# An antibody Fv against an MPN domain protein

The starting design is an antibody Fv that sits across a helix and neighboring loops of an MPN domain-containing protein from an Acidobacteriota bacterium. Every structure and outcome here reflects how a prediction model sees the interface, and none comes from an experiment.

Target: MIMLDGSAMSAIRRHAAAAYPQECCGALLGRADGRSRLVTAAWPLANTSQDDRQRRFTIGPRDYLNVEARALDEGVSLLGFYHSHPDAAAEPSQYDLLHAWPNIDYIIVSVVRAAPADVTCWRLRDDRVAFAREEIQWRPES

Starting design: VH: EVQLVESGGGLIQPGGSLRLSCVVSGFTISRYWMSWIRQAPGKGLEWVSVIDLRGMTLYADSVKGRFTISRDSSQNTLYLQMNSLRAEDTAVYYCARDRVGLDAWGQGTLVTVSS VL: DIQMTQSPSPLSASVGDRVTITCQASQDISKYLNWYQQKPGKAPKLLIHDANTLQAGVPSRFSGSGSGTDFTFTISSLQPEDIATYYCQQSYEFPYTFGGGTKVEIK

A model of the two together, with the target as the first chain:
């Protein structure tokens, strides 16, 4: 189960709306305690996909490594990534599956006519064949 | 000064197993991505596996299911467990630190798989 | 996987010559291209990362340029100690992949 602070969810929603009609992406930072994960910050990342940026995103080794290094310096952990689906369901695509990192939460935000809508969370299965749905909650904005 | 020292290579028959070790000094291995890279005799370089800060691992398709990368942070040591070895696994195996690139390498250890 | 194609291979040149090695990626890899030097019997040594950034302690006669799919490595004035095989490597995505290498020899 993953929980987001209200400030983190608000940052994700603002980023998704501002990037519309393109996909945005970023990192989820916070702490894990056993199976519980608390996202306390969201750090925007540039979408470096070489294909259709409106429907695709990619997090490469350098972005991943840089986020991990920054997280270590700031005393937080990299918990996962988020990205937006403009005018599409908050469900992982085949492209998302092919480019997924293991042992990472993926939050998908649907954006309908520039307004953030559904939010889901997924993890890559150990066999890397499919995503499994994760329970997600967030606090209200303060 | 940064040093990486591989060991555990040798001659083995196909189907056999070996465990390579890489003892590191001058930095803490759990603070960096660590990779294994191999080089067949007279050939180029091939990336084999990586372990990140959190213990996430990735493997080249040619070794998935047969090789396992791991580390022991208390001994500052990286490992490569190699099972079901094949002739095409014959190579010098290097451990390397990945920071802005593979910026520190060991001297390599030779693994020869021959019947 | 991203294929990396190096040329020339091999290369012979005289001391003092300008040496140029090219590396082509099978897809756009932005600036995520590294260059390594490997002397006989030794491990590779990182010379240049991110296409054009020299590692500390690397002589200024070494340089790199390029982005996207086409990259160039240059030795402005070849020295005897530069006899080695040079490899490019992309770090854009896993699996990391290397070029086939360019062996530089003195005439």
């Amino acid at each position: 189960m993953i929980m987001l602070d209200g400030s983190a969810m608000s940052a994700i929603r603002r980023h998704a709306a501002a990037a519309y009609p393109q996909e945005c992406c970023g990192a989820l930072l916070g702490r894990a305690d056993g199976r519980s994960r608390l996202v306390t910050a969201a750090w925007p990342l540039a979408n470096t996909s070489q294909d259709d940026r409106q429907r695709r995103f990619t997090i490469g080794p350098r972005d991943y490594l840089n986020v991990e290094a920054r997280a270590l310096d700031e005393g937080v952990s990299l918990l996962g990534f988020y990205h937006s689906h403009p005018d599409a369901a908050a469900e992982p695509s085949q492209y998302d599956l092919l480019h997924a990192w293991p042992n990472i939460d993926y939050i998908i935000v649907s954006v309908v006519r520039a307004a953030p809508a559904d939010v889901t969370c997924w993890r890559l299965r150990d066999d890397r064949v499919a995503f499994a749905r994760e329970e997600i909650q967030w606090r209200p904005e303060s | 000064e940064v040093q990486l020292v591989e060991s555990g290579g040798g001659l083995i028959q196909p189907g056999g197993s070996l465990r390579l070790s890489c003892v590191v000094s001058g930095f803490t291995i759990s603070r960096y991505w660590m990779s294994w890279i191999r080089q067949a005799p007279g050939k180029g370089l091939e990336w084999v596996s990586v372990i990140d800060l959190r213990g996430m691992t990735l493997y080249a398709d040619s070794v998935k299911g047969r090789f396992t990368i791991s580390r022991d942070s208390s001994q500052n040591t990286l490992y490569l467990q190699m099972n079901s070895l094949r002739a095409e696994d014959t190579a010098v195996y290097y451990c390397a630190r990945d920071r802005v690139g593979l910026d520190a390498w060991g001297q390599g250890t030779l693994v020869t798989v021959s019947s | 996987d991203i294929q990396m194609t190096q040329s020339p291979s091999p290369l012979s040149a005289s001391v003092g010559d300008r040496v140029t090695i090219t590396c082509q990626a099978s897809q756009d890899i932005s600036k995520y291209l590294n260059w390594y030097q490997q002397k006989p019997g030794k491990a590779p040594k990182l010379l240049i990362h991110d296409a054009n950034t020299l590692q500390a302690g690397v002589p200024s006669r070494f340089s790199g340029s390029g982005s996207g799919t086409d990259f160039t490595f240059t030795i402005s004035s070849l020295q005897p100690e530069d006899i080695a095989t040079y490899y490019c490597q992309q770090s854009y995505e896993f699996p990391y992949t290397f070029g086939g290498g360019t062996k530089v020899e003195i005439k």

Binder residues carry the prefix VH or VL, and unprefixed residues belong to the target. Numbering is sequential along each chain and follows no antibody scheme.

VH Trp33 rests against Pro61, Tyr64 and Leu65 of the helix and Trp101 of a loop, and it hydrogen bonds to Glu68. CDR-H2 stretches from Glu68 to Trp101 and Pro102, while VH Arg31 reaches Leu72. The light chain gathers around Pro61 and Arg62, where VL Asp50 forms a salt bridge with the arginine.

Each step is compared with the reference, the best design so far.

## CDR-H2 and the helix face

Step 1 is VH R54Q in CDR-H2, where the arginine only brushes Tyr64, Glu68, Leu78, Asn103 and Ile104. The variant ranks higher and becomes the reference. VH Gln54 hydrogen bonds to the backbone of Leu78. Nearby, VH Leu53 gains a backbone hydrogen bond with Glu68, and VH Asp52 loses its bond to Tyr64. A shorter, neutral amide probably settles against the Leu78 strand more readily than a long, charged side chain.

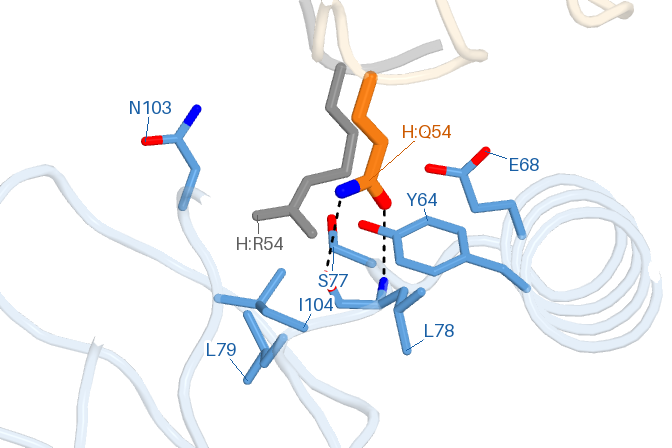
VH R54Q near Tyr64, Glu68 and Leu78, with the old side chain gray, the new one orange and target residues blue. The close-ups each come from a single predicted structure, whose polar contacts are dashed; some don't hold up in repeat predictions, and the text doesn't count them.

Step 2 combines VH W33R with VL E93M. The tryptophan, in CDR-H1, spans the helix and Trp101, whereas the CDR-L3 glutamate only grazes Pro61 and His99. Predicted affinity decreases sharply. The variant cannot be placed on the target with confidence, so its contacts are unknown. Trading a central aromatic ring for a charge is the likelier cause, although neither substitution is tested alone.

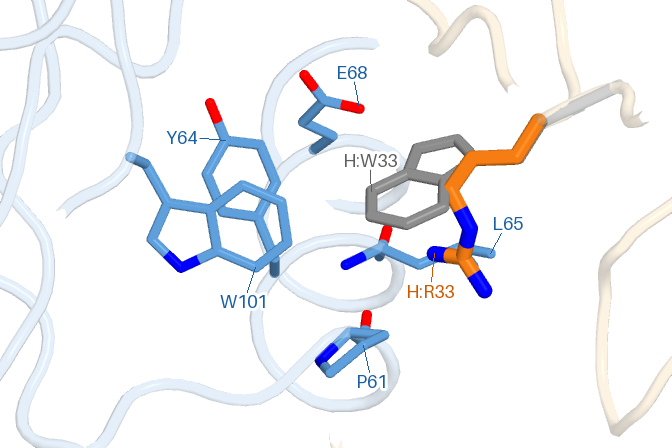
VH W33R, overlaid on the earlier design's pose, with Pro61, Tyr64, Leu65, Glu68 and Trp101.

## CDR-L3 and the ends of the helix

Step 3 makes two CDR-L3 substitutions, VL Y92H and VL F94W. The tyrosine skims Thr48, Gly60 and Pro61, and the phenylalanine lies against Pro61 and Trp101. This pair ranks far lower. VL His92 hydrogen bonds to the Thr48 backbone and VL Trp94 keeps both partners, but the backbone bond between VH Leu53 and Glu68 disappears. The larger ring may shift the Fv, though the histidine could equally be responsible.

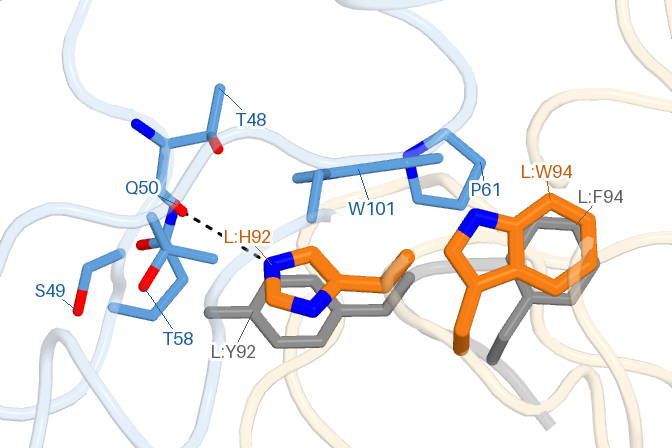
VL F94W and VL Y92H with Thr48, Pro61 and Trp101.

Step 4 pairs VH R31F with VL Y92L. In the reference, the CDR-H1 arginine leans on Leu72 and forms a salt bridge with Asp73, while the tyrosine makes only its glancing contacts. The variant is predicted to bind much more weakly, and no reliable pose emerges. Losing the salt bridge is a plausible cause. However, this step and the previous one both remove VL Tyr92, which may matter more than its contacts suggest.

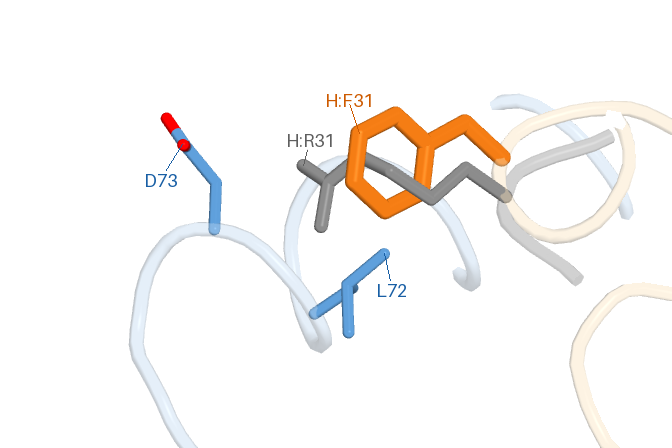
VH R31F beside Leu72 and Asp73.

## Packing around Glu68 and Trp101

Step 5 is VH L53V alone. This CDR-H2 leucine lies against Glu68 and shares a backbone hydrogen bond with it. The substitution is predicted to weaken binding greatly. Valine still touches Glu68, but the hydrogen bond is gone, suggesting that the side chain helps set the position of the loop's backbone.

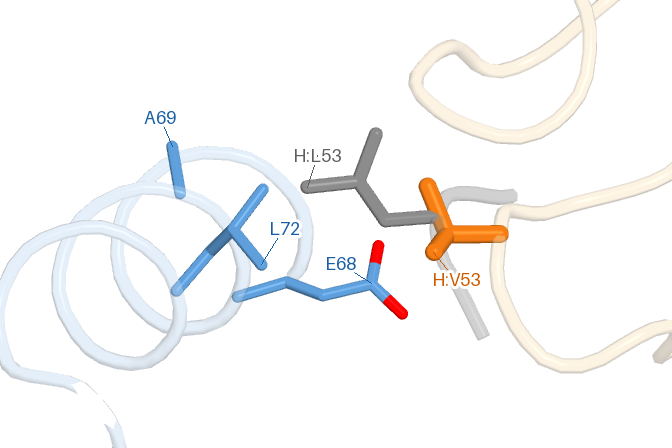
VH L53V with Glu68, Ala69 and Leu72.

Step 6 changes the same leucine through VH L53I and adds VL F94L, replacing the ring that meets Pro61 and Trp101. Predicted affinity increases, and both substitutions enter the reference. VH Ile53 keeps the Glu68 contacts, including the backbone bond, and also reaches Ala69. VL Leu94 retains only Trp101, and VH Met56 gains contact with Tyr64. Isoleucine branches like valine but has one more carbon, which may fill the helix surface better. Its contribution cannot be separated from that of the VL substitution.

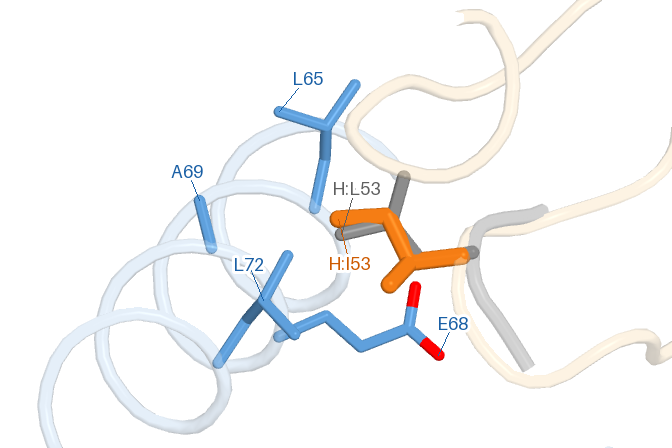
VH L53I with Leu65, Glu68, Ala69 and Leu72.

Step 7, VL L94V, shortens the new leucine that rests on Trp101. The variant ranks about the same, so the reference keeps leucine. Valine also reaches Trp101, and a modest aliphatic side chain seems sufficient here.

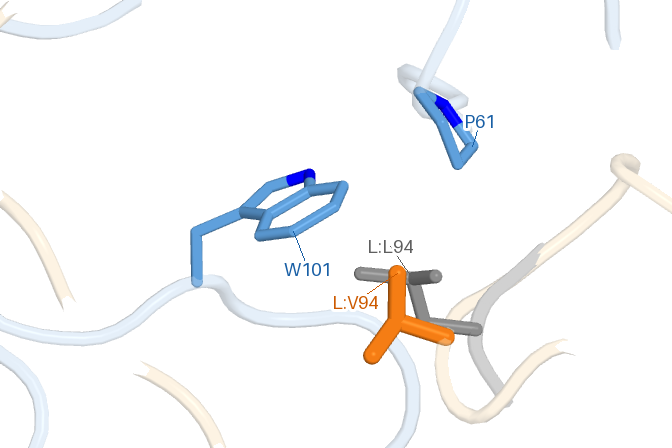
VL L94V with Pro61 and Trp101.

Step 8 is VH W33F, at the tryptophan that touches Pro61, Tyr64, Leu65 and Trp101 and hydrogen bonds to Glu68. It ranks far lower. Phenylalanine keeps the helix packing but loses both Trp101 and the hydrogen bond. New contacts from VH Asp52 to Tyr64 and from VH Ile53 to Leu65 do not compensate. The position appears to need the breadth of the indole ring, its NH donor, or both.

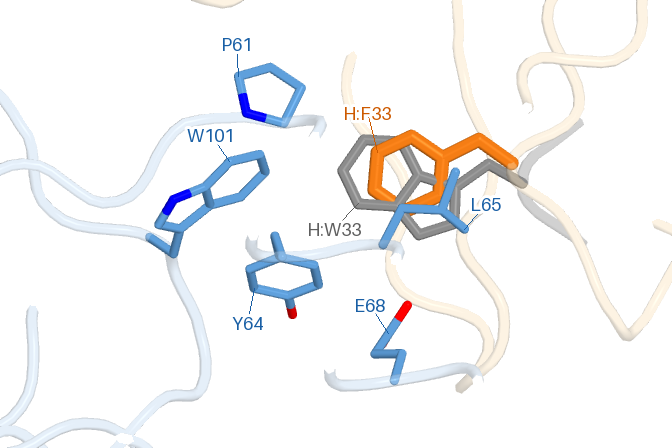
VH W33F among Pro61, Tyr64, Leu65, Glu68 and Trp101.

## Aspartates at the rim and the center

Step 9, VL D28K, reverses the charge of a CDR-L1 residue lying against Gln50. Predicted affinity is essentially unchanged, and the aspartate stays. Lysine keeps the contact, and VL Ser30 also moves against Gln50. With a neutral partner at the rim, the sign of the charge probably matters little.

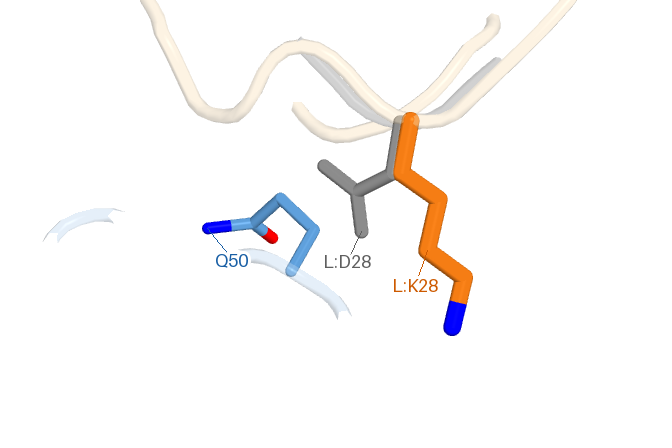
VL D28K beside Gln50.

Step 10 combines VH D52N and VH L58I in CDR-H2. The aspartate presses against Glu68, bringing two negative charges together, and the leucine covers Trp101 and Pro102. The variant ranks level with the reference, and neither substitution is kept. VH Asn52 hydrogen bonds to Glu68, which VH Gln54 now also contacts, but VH Ile58 loses Trp101. A gain and a loss may cancel, or both effects may be small.

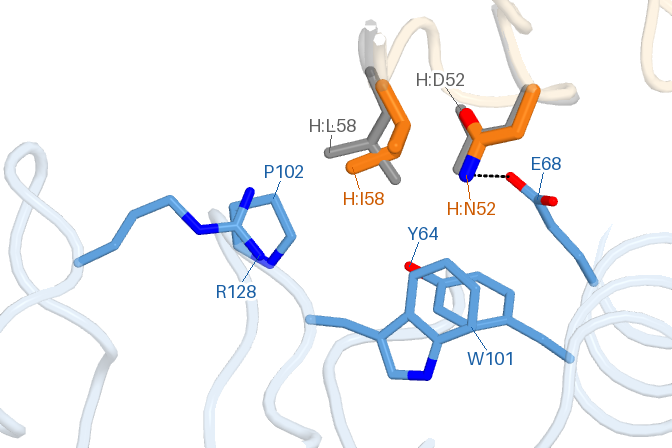
VH D52N and VH L58I with Tyr64, Glu68, Trp101 and Pro102.

Step 11, VH D52L, changes only that aspartate beside Glu68. The variant is predicted to bind more tightly and becomes the reference. VH Leu52 lies against Tyr64 and VH Ile53 extends to Leu72, although VH Met56 loses Trp101. Leucine likely helps by removing the repulsion while offering nonpolar surface to the tyrosine ring. Asparagine also removes the charge, so either this packing matters or VH L58I masks a benefit in step 10.

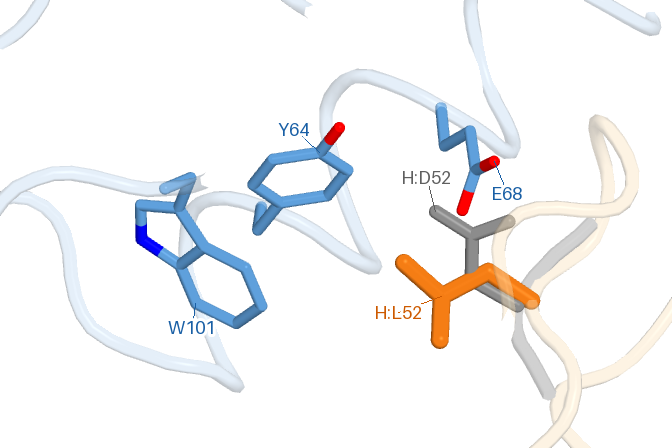
VH D52L with Tyr64, Glu68 and Trp101.

## Side-chain size in the light chain and along the helix

Step 12 is VL S30Y, at a CDR-L1 serine that scarcely meets Gln50. Predicted binding holds steady, and the serine remains. Tyrosine only skims Thr48, Ser49, Gln50 and Asp51, so its extra bulk apparently finds no snug site on this loop.

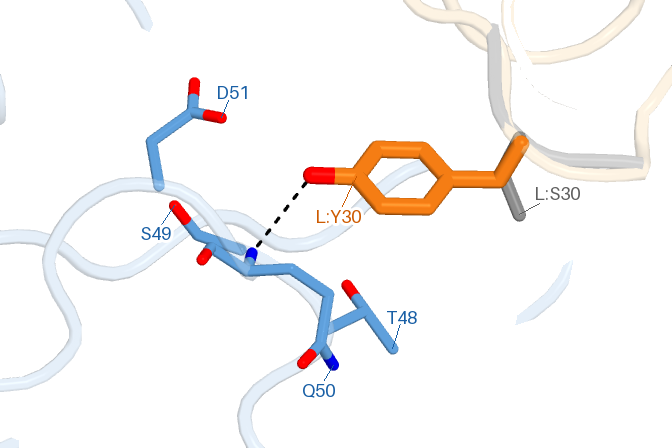
VL S30Y along Thr48, Ser49, Gln50 and Asp51.

Step 13 repeats VL L94V in the updated reference, where the leucine still contacts Trp101. The ranking hardly moves, and leucine again stays. This time valine only grazes Pro61 and Trp101, which suggests that close packing here contributes little.

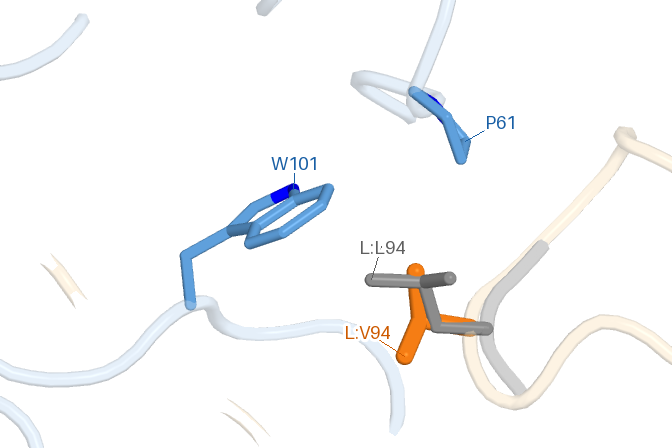
VL L94V beside Pro61 and Trp101.

Step 14 joins VH I53Y with VL Y32F. The isoleucine covers Glu68, Ala69 and Leu72, and the CDR-L1 tyrosine lies against Arg62. The variant ranks lower and is dropped. VH Tyr53 keeps the backbone bond and the contacts with Glu68 and Ala69, but exchanges Leu72 for Leu65. VL Phe32 still meets Arg62. A ring may fit the helix less well than isoleucine, although the lost VL hydroxyl could also contribute.

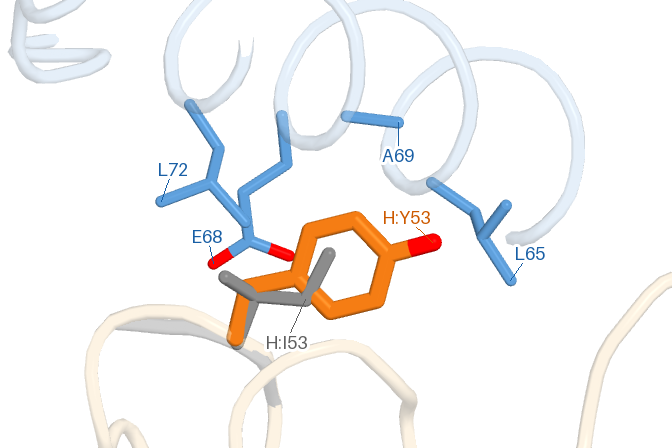
VH I53Y with Leu65, Glu68, Ala69 and Leu72.

## The whole interface

The best design is the reference from step 11, carrying VH D52L, VH L53I, VH R54Q and VL F94L. It ranks far higher than the start, and its interface is predicted with confidence.

Final design: VH: EVQLVESGGGLIQPGGSLRLSCVVSGFTISRYWMSWIRQAPGKGLEWVSVILIQGMTLYADSVKGRFTISRDSSQNTLYLQMNSLRAEDTAVYYCARDRVGLDAWGQGTLVTVSS VL: DIQMTQSPSPLSASVGDRVTITCQASQDISKYLNWYQQKPGKAPKLLIHDANTLQAGVPSRFSGSGSGTDFTFTISSLQPEDIATYYCQQSYELPYTFGGGTKVEIK

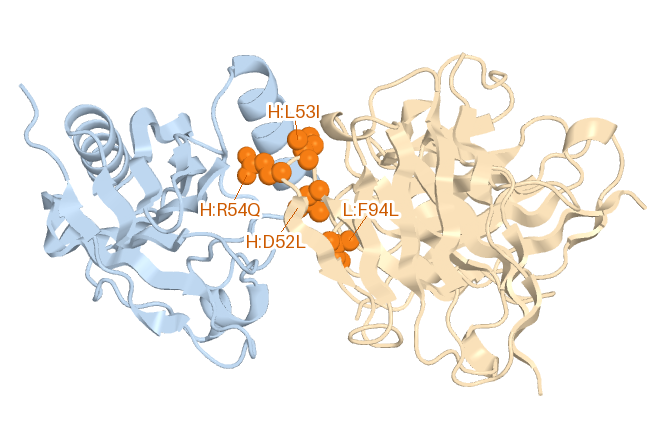
The final complex, with the target pale blue, the binder pale orange and side chains that differ from the start as orange spheres.

The predictions favor a binder centered on the helix from Pro61 to Asp73, with tryptophan at VH 33 linking that helix to Trp101 and hydrogen bonding to Glu68. In CDR-H2 they favor leucine at VH 52 against Tyr64, an aliphatic side chain the size of isoleucine at VH 53, and glutamine at VH 54 to bond with the Leu78 backbone. The best design also keeps salt bridges from VH Arg31 to Asp73 and from VL Asp50 to Arg62, though neither is tested alone. VL 94 accepts leucine or valine, and VL 28 and VL 30 tolerate the substitutions tried.

The predictions argue against replacing VH Trp33, shrinking VH 53 to valine, or leaving a negative charge beside Glu68. Aromatic residues at VH 31 or VH 53, tryptophan at VL 94, and replacements of VL Tyr92 or VL Tyr32 also deserve caution, but that evidence comes only from paired substitutions.